# Side-chain changes in an antibody Fv against a putative tail fiber protein

The target is a putative tail fiber protein from unclassified Caudoviricetes: MSVLLKNNARTTLATAISSVDTLIRVRVGHGDMFPTPTKPEEWFPVTIEDESGNIEVCRASLRNGDAISVQRGAEGSQARAFIAGAAVELRLTAGALADLKGMGGAGKLLLNITDAKLEGQ

The starting Fv, with its heavy chain (HC) and light chain (LC) each numbered sequentially: VH: EVQLQQSGPELVKPGASVKISCKASGYTGTYYVINWVKQSHGKNLEWIGLINLGDGVTRYNQKFKGKATLTVDKSSRTAYMELLSLTSEDSAVYYCARLVVFYGEGHVWGAGTTVTVSS VL: DIQMTQTTSSLSASLGDRVTISCRASQDIVFALHWYQQKPDGTVNLLIFYVSRLNSGVPSRFSGSGSGTDYSLTISNLEQEDIATYFCQQDYSNPPTFGGGTKLEIK

Predicted starting complex, target first:
């Protein structure tokens, strides 16, 4: 797998989703804030959070404009319903870090473009 | 490791209903979606729908609305599919499956349940 | 619904051959294309997901390619255990849909 990251990918849901919906739509024109997978192995993390602080981590496999195709309930999170206006963000997750570690010796590093930040803890 | 155990074969009469089961074991999370797939005449595969075992939320193929009803018993982590008003066209093998195709998740199909509708 | 077409319903090939199975979608499915193997006993296994990624435990003689509407599965160095029916499937748009299958036989 090859994780993609992009700074400042933050927006909101344009339409409500149920706990089984795998296509999420963000505000018109905001999809470009997020990566575009161009190869089957590419993905990026997506976090959804509502005003009550409920959080779900998703893994995005495809993006077409403002529509993002995701695997729900990733990294031990619970898939749940979210109303329109819930926060949608690309956050650095434990799964994204694990993917980058698996790429260390033979792959490319896609975790934030500054490696020195990881070493500086 | 996730395993899906399906109930045994069913021989039923036209007009009756049947309820078949799919028990998930090795499931530890709060999100687990079970898909149901029909295979007719050993060849054609059709997606029927899915159910989230954690909250019972469903999604159906429009073709199977009114034919199939998906439910869950959360305590036993068992998904059920009920087929209504059976005809010979409902004779098939029915699979439950975890159709997760993303990195690090187990993809698994049950062994299938044969439903035979005959007079 | 997105229609998935496997125009070849059956193939015969010899051990050691290279076989290619085609799958066409009725519209662009943007890499959301997966391949399944169904053994003669009915057992279904995921072979390849997202076009070209091998599932855990799948031999490297299996490979996949394609984009847009046209996709293929290739089996190199055909072995006896490869006797099966192969299905493509899209999950880009609901409902997920399957191709009609290609039955592979060893002659």
């Amino acid at each position: 797998m090859s994780v993609l990251l992009k700074n400042n990918a933050r927006t909101t849901l344009a339409t409500a989703i149920s706990s089984v919906d795998t296509l999420i739509r963000v505000r018109v024109g905001h999809g470009d804030m997020f990566p575009t997978p161009t190869k089957p192995e590419e993905w990026f993390p997506v976090t959804i959070e509502d005003e009550s602080g409920n959080i779900e981590v998703c893994r995005a496999s495809l993006r077409n404009g403002d529509a993002i195709s995701v695997q729900r309930g990733a990294e031990g999170s619970q898939a749940r319903a979210f109303i329109a206006g819930a926060a949608v963000e690309l956050r650095l997750t434990a799964g994204a870090l694990a993917d980058l570690k698996g790429m260390g010796g033979a792959g490319k590093l896609l975790l934030n473009i500054t490696d020195a930040k990881l070493e500086g803890q | 490791e996730v395993q899906l155990q399906q109930s045994g074969p069913e021989l039923v009469k036209p007009g009756a209903s049947v309820k078949i089961s799919c028990k998930a074991s090795g499931y530890t999370g709060t999100y687990y979606v079970i898909n149901w797939v029909k295979q007719s005449h050993g060849k054609n595969l059709e997606w029927i729908g899915l159910i989230n075992l954690g909250d019972g939320v469903t999604r159906y193929n429009q073709k199977f609305k009114g034919k199939a009803t998906l439910t869950v018993d959360k305590s036993s982590r068992t998904a059920y599919m009920e087929l209504l008003s059976l005809t010979s066209e409902d004779s098939a093998v029915y699979y439950c499956a975890r159709l997760v195709v993303f990195y690090g998740e187990g993809h698994v199909w049950g062994a299938g349940t044969t439903v035979t509708v005959s007079s | 619904d997105i229609q998935m077409t496997q125009t070849t319903s059956s193939l015969s090939a010899s051990l050691g051959d290279r076989v290619t199975i085609s799958c066409r979608a009725s519209q662009d499915i943007v890499f959301a294309l997966h391949w399944y193997q169904q053994k003669p006993d009915g057992t279904v296994n995921l072979l390849i997901f997202y076009v070209s990624r091998l599932n855990s435990g799948v031999p490297s003689r299996f490979s996949g390619s394609g984009s847009g509407t046209d996709y293929s599965l290739t089996i190199s160095n055909l072995e006896q255990e490869d006797i099966a029916t192969y299905f493509c499937q899209q999950d880009y748009s609901n409902p997920p849909t399957f191709g009609g299958g290609t039955k592979l036989e060893i002659k």

All structures here are computed, and every verdict on binding comes from a predicted score for the interface, not from a measurement.

## HC F102A

In the starting design, the first incumbent, HC Phe102 of CDR-H3 lies against target Met1, Trp43, Arg59, Ser61 and Gln71. With alanine in its place, predicted affinity is essentially unchanged, and the incumbent stays.

Alanine retains only the contact with Gln71. The ring's broad footprint apparently contributes less than its size suggests, though the contacts do not show why.

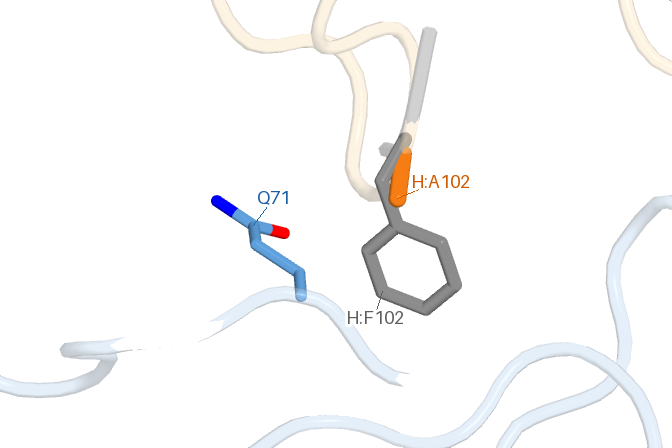
HC F102A near target Gln71, with the old binder overlaid on the new pose; in all close-ups the old side chain is gray, the new one orange and target residues blue. The close-ups each come from a single predicted structure, whose polar contacts are dashed; the text follows the consensus of the predictions, so the two can differ.

## HC Y31K and HC T58K

HC Tyr31 of CDR-H1 rests against target Arg72 and Ala79, while HC Thr58 of CDR-H2 only grazes target Val20. Replacing both with lysine gives a variant that is inferior by the score, and it is set aside.

No reliable binding geometry emerges. A positive charge near Arg72 could be unfavorable, but the effects of the two lysines cannot be separated.

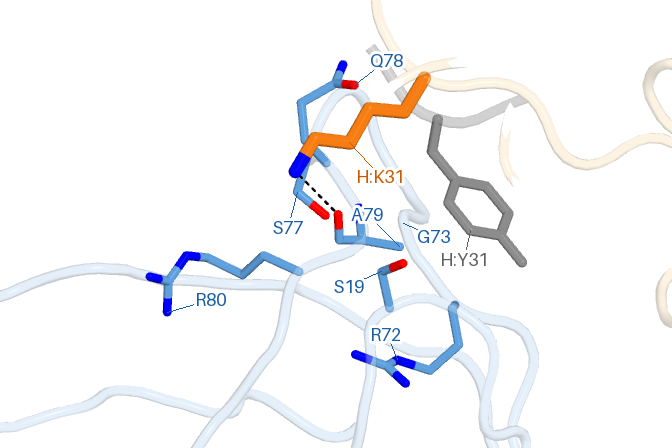
HC Y31K among target Ser19, Arg72, Gly73 and Ser77 to Arg80.

## HC Y31V

Here the tyrosine that meets target Arg72 and Ala79 is replaced alone, by valine. The modelled interaction gets weaker, so tyrosine remains.

The pose is again uncertain. Short, branched and nonpolar, valine plausibly loses the ring's contacts without offering a side-chain hydrogen bond in return.

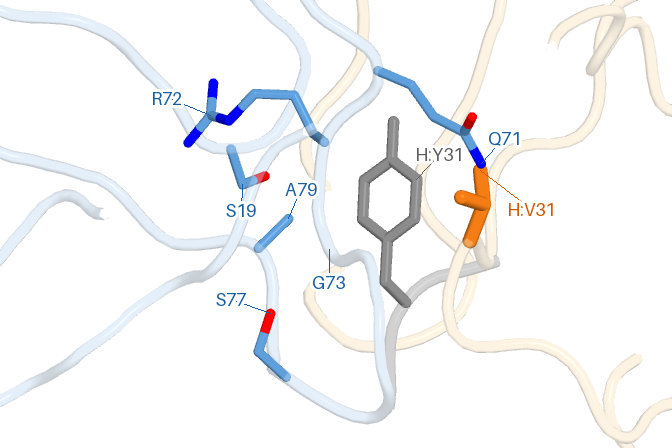
HC Y31V superimposed on the incumbent's pose, beside target Ser19, Gln71 to Gly73, Ser77 and Ala79.

## HC D55N

HC Asp55 of CDR-H2 forms a hydrogen bond with target Ser19. Asparagine keeps its shape and removes its charge. This change is predicted to destabilize the complex and is not kept.

The variant cannot be placed with confidence. A neutral amide is generally a weaker hydrogen-bond acceptor than a carboxylate, which may matter opposite the serine.

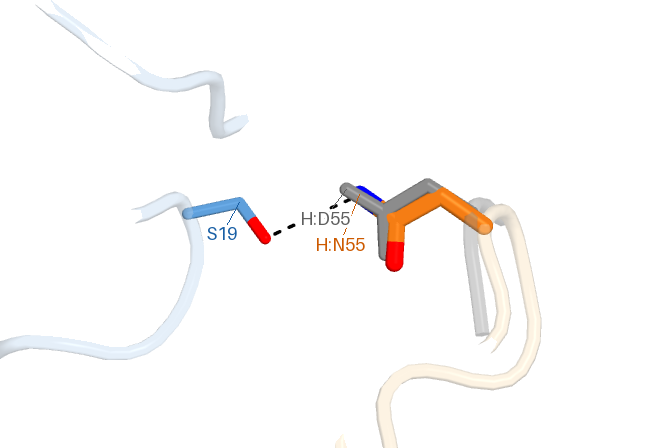
HC D55N beside target Ser19.

## HC D55Y

The same aspartate, partner to target Ser19, now gives way to tyrosine. The variant is predicted to bind more weakly than the incumbent and is dropped.

There is no dependable pose to inspect. Tyrosine can form hydrogen bonds, but its hydroxyl sits beyond a bulky ring and probably cannot occupy the carboxylate's place.

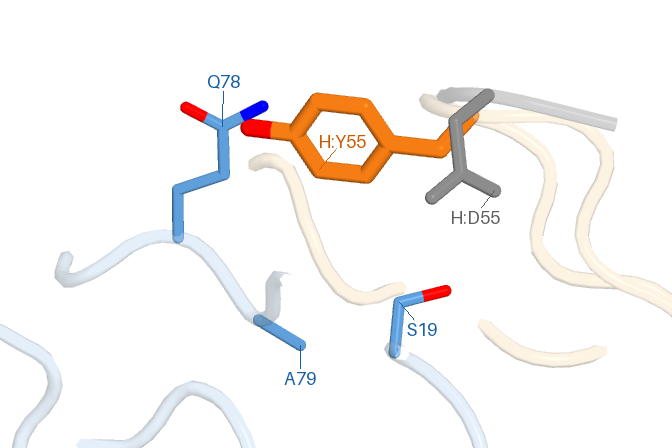
HC D55Y superimposed on the incumbent's pose, near target Ser19, Gln78 and Ala79.

## HC D55E

Glutamate preserves the carboxylate that HC Asp55 presents to target Ser19 and extends it by a methylene group. Predicted affinity decreases, and aspartate is retained.

The binding mode is unresolved here too. Taken together, the changes at this position suggest that both charge and reach matter, since neither asparagine's shape nor glutamate's charge is sufficient.

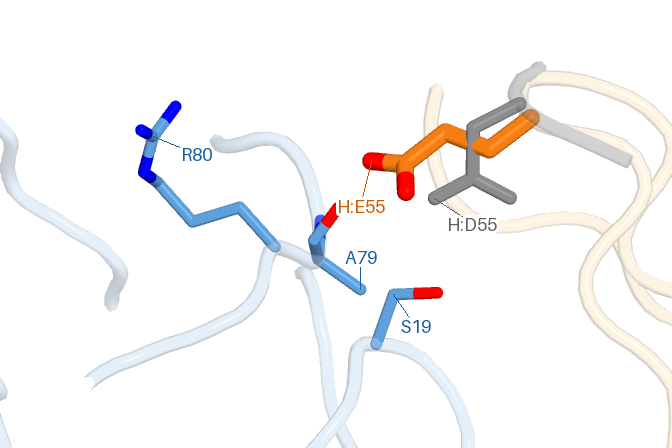
HC D55E near target Ser19, Ala79 and Arg80.

## HC R59L

HC Arg59 of CDR-H2 donates a hydrogen bond to the backbone of target Val20. With leucine here, the modelled interaction gets stronger, and the variant becomes the incumbent.

Leucine itself makes only glancing contact with Val20. The new interactions lie elsewhere: the HC Phe102 backbone hydrogen-bonds to target Gln71, HC Tyr103 meets target Arg59, and LC Val51 meets target Pro40. Removing a long, charged side chain may let the Fv settle more favorably, outweighing the lost bond.

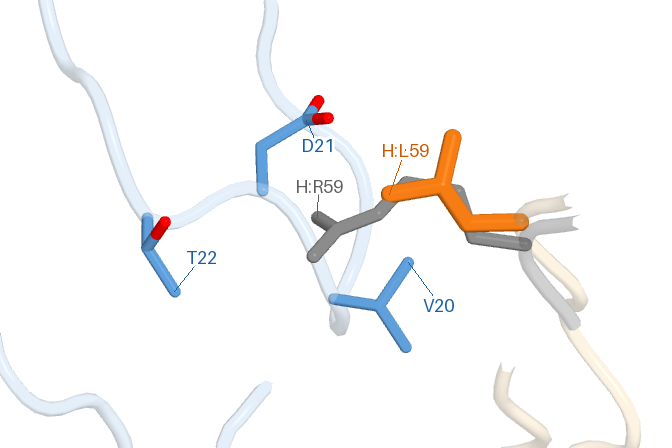
HC R59L beside target Val20, Asp21 and Thr22.

## HC V57S and HC V101E

HC Val57 of CDR-H2 sits against target Val20, and HC Val101 of CDR-H3 lightly brushes target Gln71. They become serine and glutamate, respectively. The variant is far inferior by the score, and both valines stay.

No trustworthy pose results. Serine would give up a hydrophobic contact, and glutamate could bring a poorly compensated charge into the interface. Either or both may be responsible.

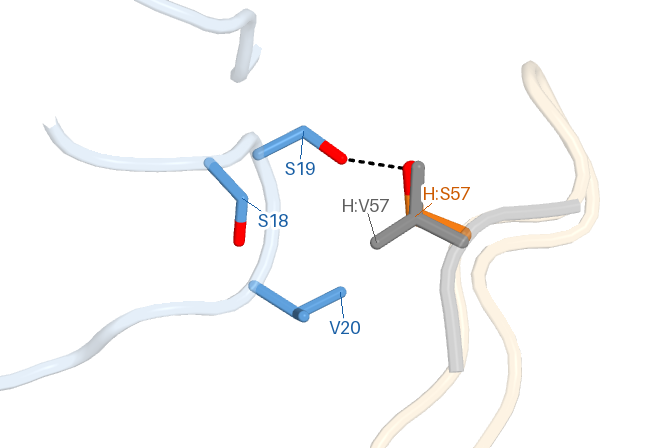
HC V57S near target Ser18, Ser19 and Val20.

## LC R53D

In the incumbent, LC Arg53 of CDR-L2 has only marginal contact with target Met1 and Pro40. Aspartate shortens the side chain and reverses its charge. Predicted affinity decreases sharply, and the change is discarded.

The model finds no settled arrangement, and such light contacts hardly explain so large a loss. Target Glu41 and Glu42 directly follow Pro40, so electrostatic repulsion is a reasonable inference.

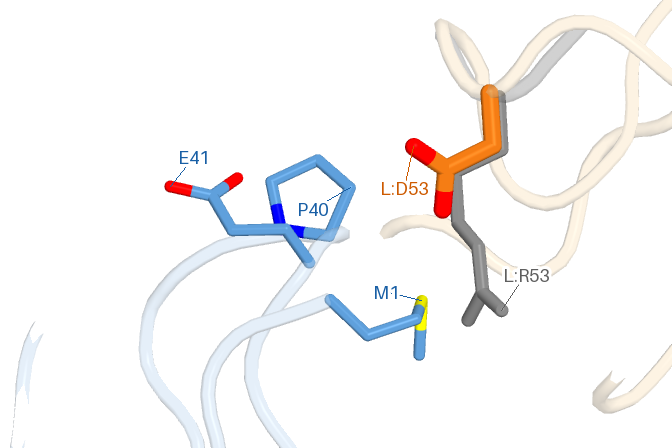
LC R53D near target Met1, Pro40 and Glu41.

## HC Y31N and HC L99R

HC Tyr31 still lies against target Arg72 and Ala79, whereas HC Leu99 of CDR-H3 has no persistent target contact. Asparagine and arginine, introduced together, are predicted to stabilize the complex, and this variant takes over as incumbent.

HC Asn31 hydrogen-bonds to the backbone of target Gly73, Ser77 and Ala79 and fits against Gly73 and Gln78. HC Arg99 bonds to the backbone of target Val20. Nearby, HC Val101 closes on target Gln71, the HC Tyr103 backbone bonds to that glutamine, and HC Phe102 trades target Arg59 for Ser61. LC Tyr50 loses its hold on Ser61.

A compact amide that both donates and accepts hydrogen bonds seems well suited to exposed loop backbone, while arginine supplies reach that leucine lacks. Neither change can be credited alone.

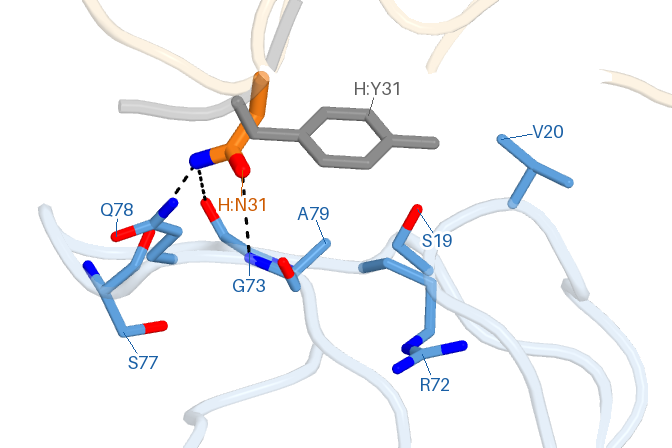
HC Y31N among target Ser19, Val20, Arg72, Gly73 and Ser77 to Ala79.

## LC V30L

LC Val30 of CDR-L1 touches target Leu62. Lengthening it to leucine yields a variant predicted to bind more tightly, which is carried forward as the incumbent.

Leucine keeps the Leu62 contact and extends to target Asn64. HC Tyr103 also gains contact with target Trp43 and a hydrogen bond to target Asp99. The longer hydrophobic side chain probably fills this surface better, although the distant adjustments may contribute.

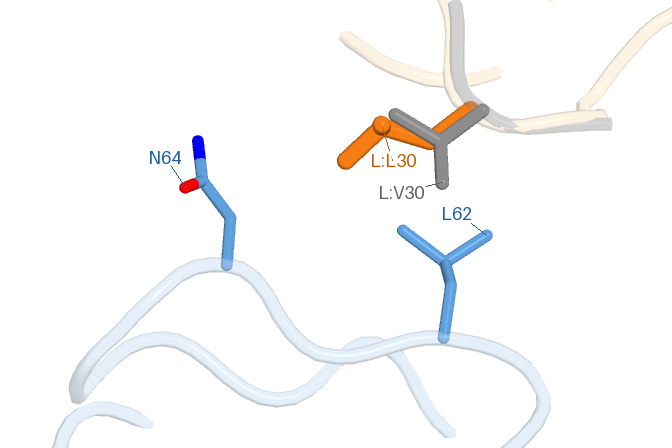
LC V30L beside target Leu62 and Asn64.

## HC L50F

HC Leu50 of CDR-H2 makes nonpolar contact with target Val20. Phenylalanine is also hydrophobic, but larger and flat. The modelled interaction gets much weaker, so leucine stays.

The ring forms no lasting contact with the target. HC Arg99 picks up contact and a hydrogen bond with target Thr22, while HC Tyr103 loses target Trp43 and Asp99. The space beside Val20 appears to suit leucine's shape, and the ring may disturb its neighbors.

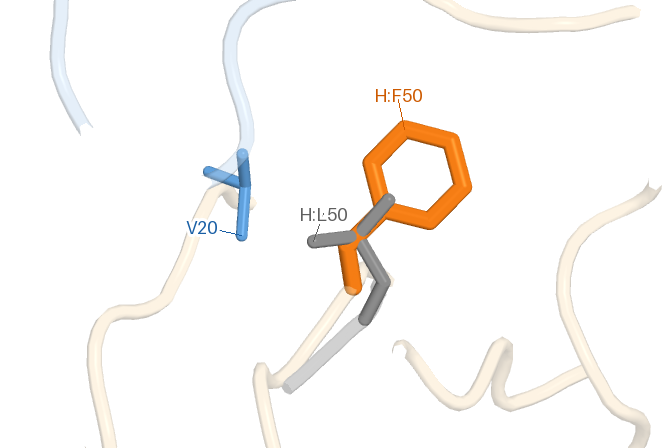
HC L50F near target Val20.

## HC N31Y and HC L59R

HC Asn31 bonds to the backbone of target Gly73, Ser77 and Ala79, and HC Leu59 skims target Val20. Both revert to their starting residues, with HC Arg99 and LC Leu30 left in place. The variant is predicted to bind far more weakly, and the incumbent stands.

Tyrosine lies against target Arg72, Gly73 and Ala79 without asparagine's hydrogen bonds, and arginine forms a salt bridge with target Asp21. HC Thr30 gains a bond to the target Ser77 backbone and the HC Phe102 backbone one to target Gln71, while HC Tyr103 loses its bond to target Asp99. The new polar contacts evidently fail to compensate. This fits a preference for asparagine and leucine, without showing how much each contributes.

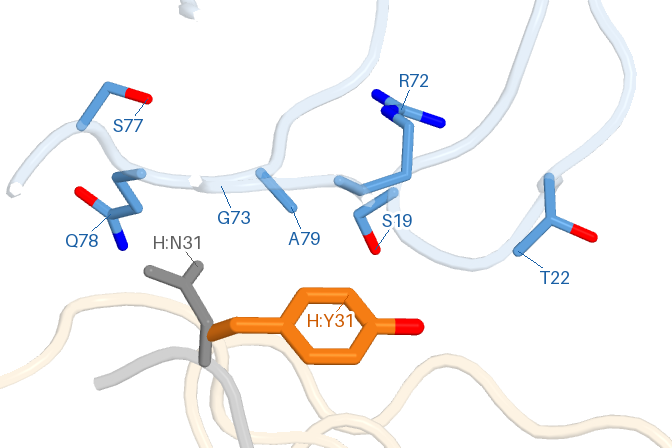
HC N31Y among target Ser19, Thr22, Arg72, Gly73 and Ser77 to Ala79.

## HC T30N

HC Thr30 of CDR-H1 just reaches target Gln78. With asparagine substituted, the variant is about level by the score, and the incumbent is kept.

Asparagine hydrogen-bonds to the backbone of target Ser77, but HC Tyr103 loses target Trp43 and Asp99. The effects may cancel, or both may be small. Either way, losing these Tyr103 contacts is unlikely by itself to explain the large predicted decline with HC L50F.

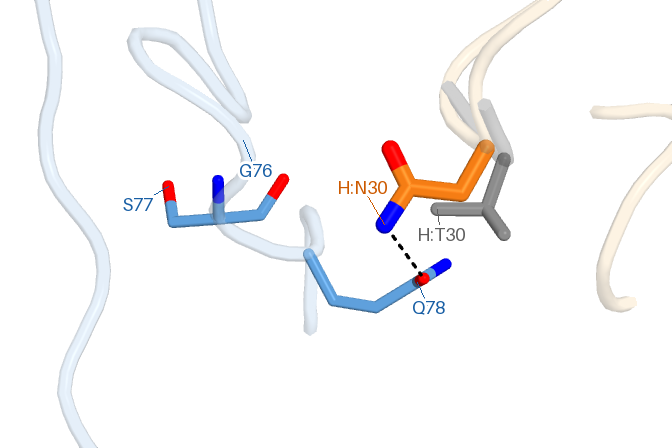
HC T30N beside target Gly76, Ser77 and Gln78.

## The resulting design

The best design combines HC Y31N, HC R59L, HC L99R and LC V30L. It is far superior to the start by the score, and its interface is predicted with confidence.

Final sequence: VH: EVQLQQSGPELVKPGASVKISCKASGYTGTNYVINWVKQSHGKNLEWIGLINLGDGVTLYNQKFKGKATLTVDKSSRTAYMELLSLTSEDSAVYYCARRVVFYGEGHVWGAGTTVTVSS VL: DIQMTQTTSSLSASLGDRVTISCRASQDILFALHWYQQKPDGTVNLLIFYVSRLNSGVPSRFSGSGSGTDYSLTISNLEQEDIATYFCQQDYSNPPTFGGGTKLEIK

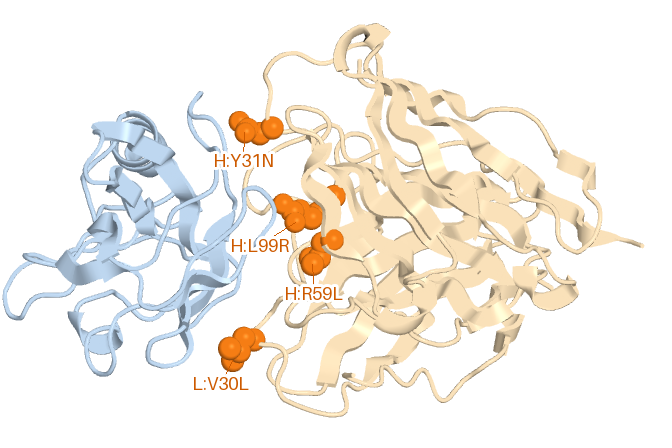
The final complex, with the target pale blue, the binder pale orange and side chains that differ from the start shown as orange spheres.

## What the target asks of a binder

Around target Ser19 and Val20, the predictions favor a short carboxylate at HC Asp55 and aliphatic side chains at HC Leu50 and HC Leu59, with HC Asn52 and HC Val57 completing the patch. They also favor backbone hydrogen bonding from HC Asn31 to the target Gly73 to Ala79 loop and from HC Arg99 to Val20, changes that were introduced as a pair.

On the light chain, the models prefer LC Leu30 against target Leu62 and Asn64, alongside LC Tyr92, and arginine over aspartate at LC 53. HC Tyr103 spans target Met1, Trp43, Arg59 and Gln71, but its importance is untested. The ring of HC Phe102 appears dispensable, at least in the starting design.

The predictions argue against phenylalanine at HC 50, valine at HC 31, arginine at HC 59 and every tested replacement of HC Asp55. They also disfavor paired lysines at HC 31 and 58, and serine at HC 57 combined with glutamate at HC 101. Throughout, they favor side chains of fitting length, shape and charge, and an added hydrogen bond or salt bridge does not by itself ensure higher predicted affinity.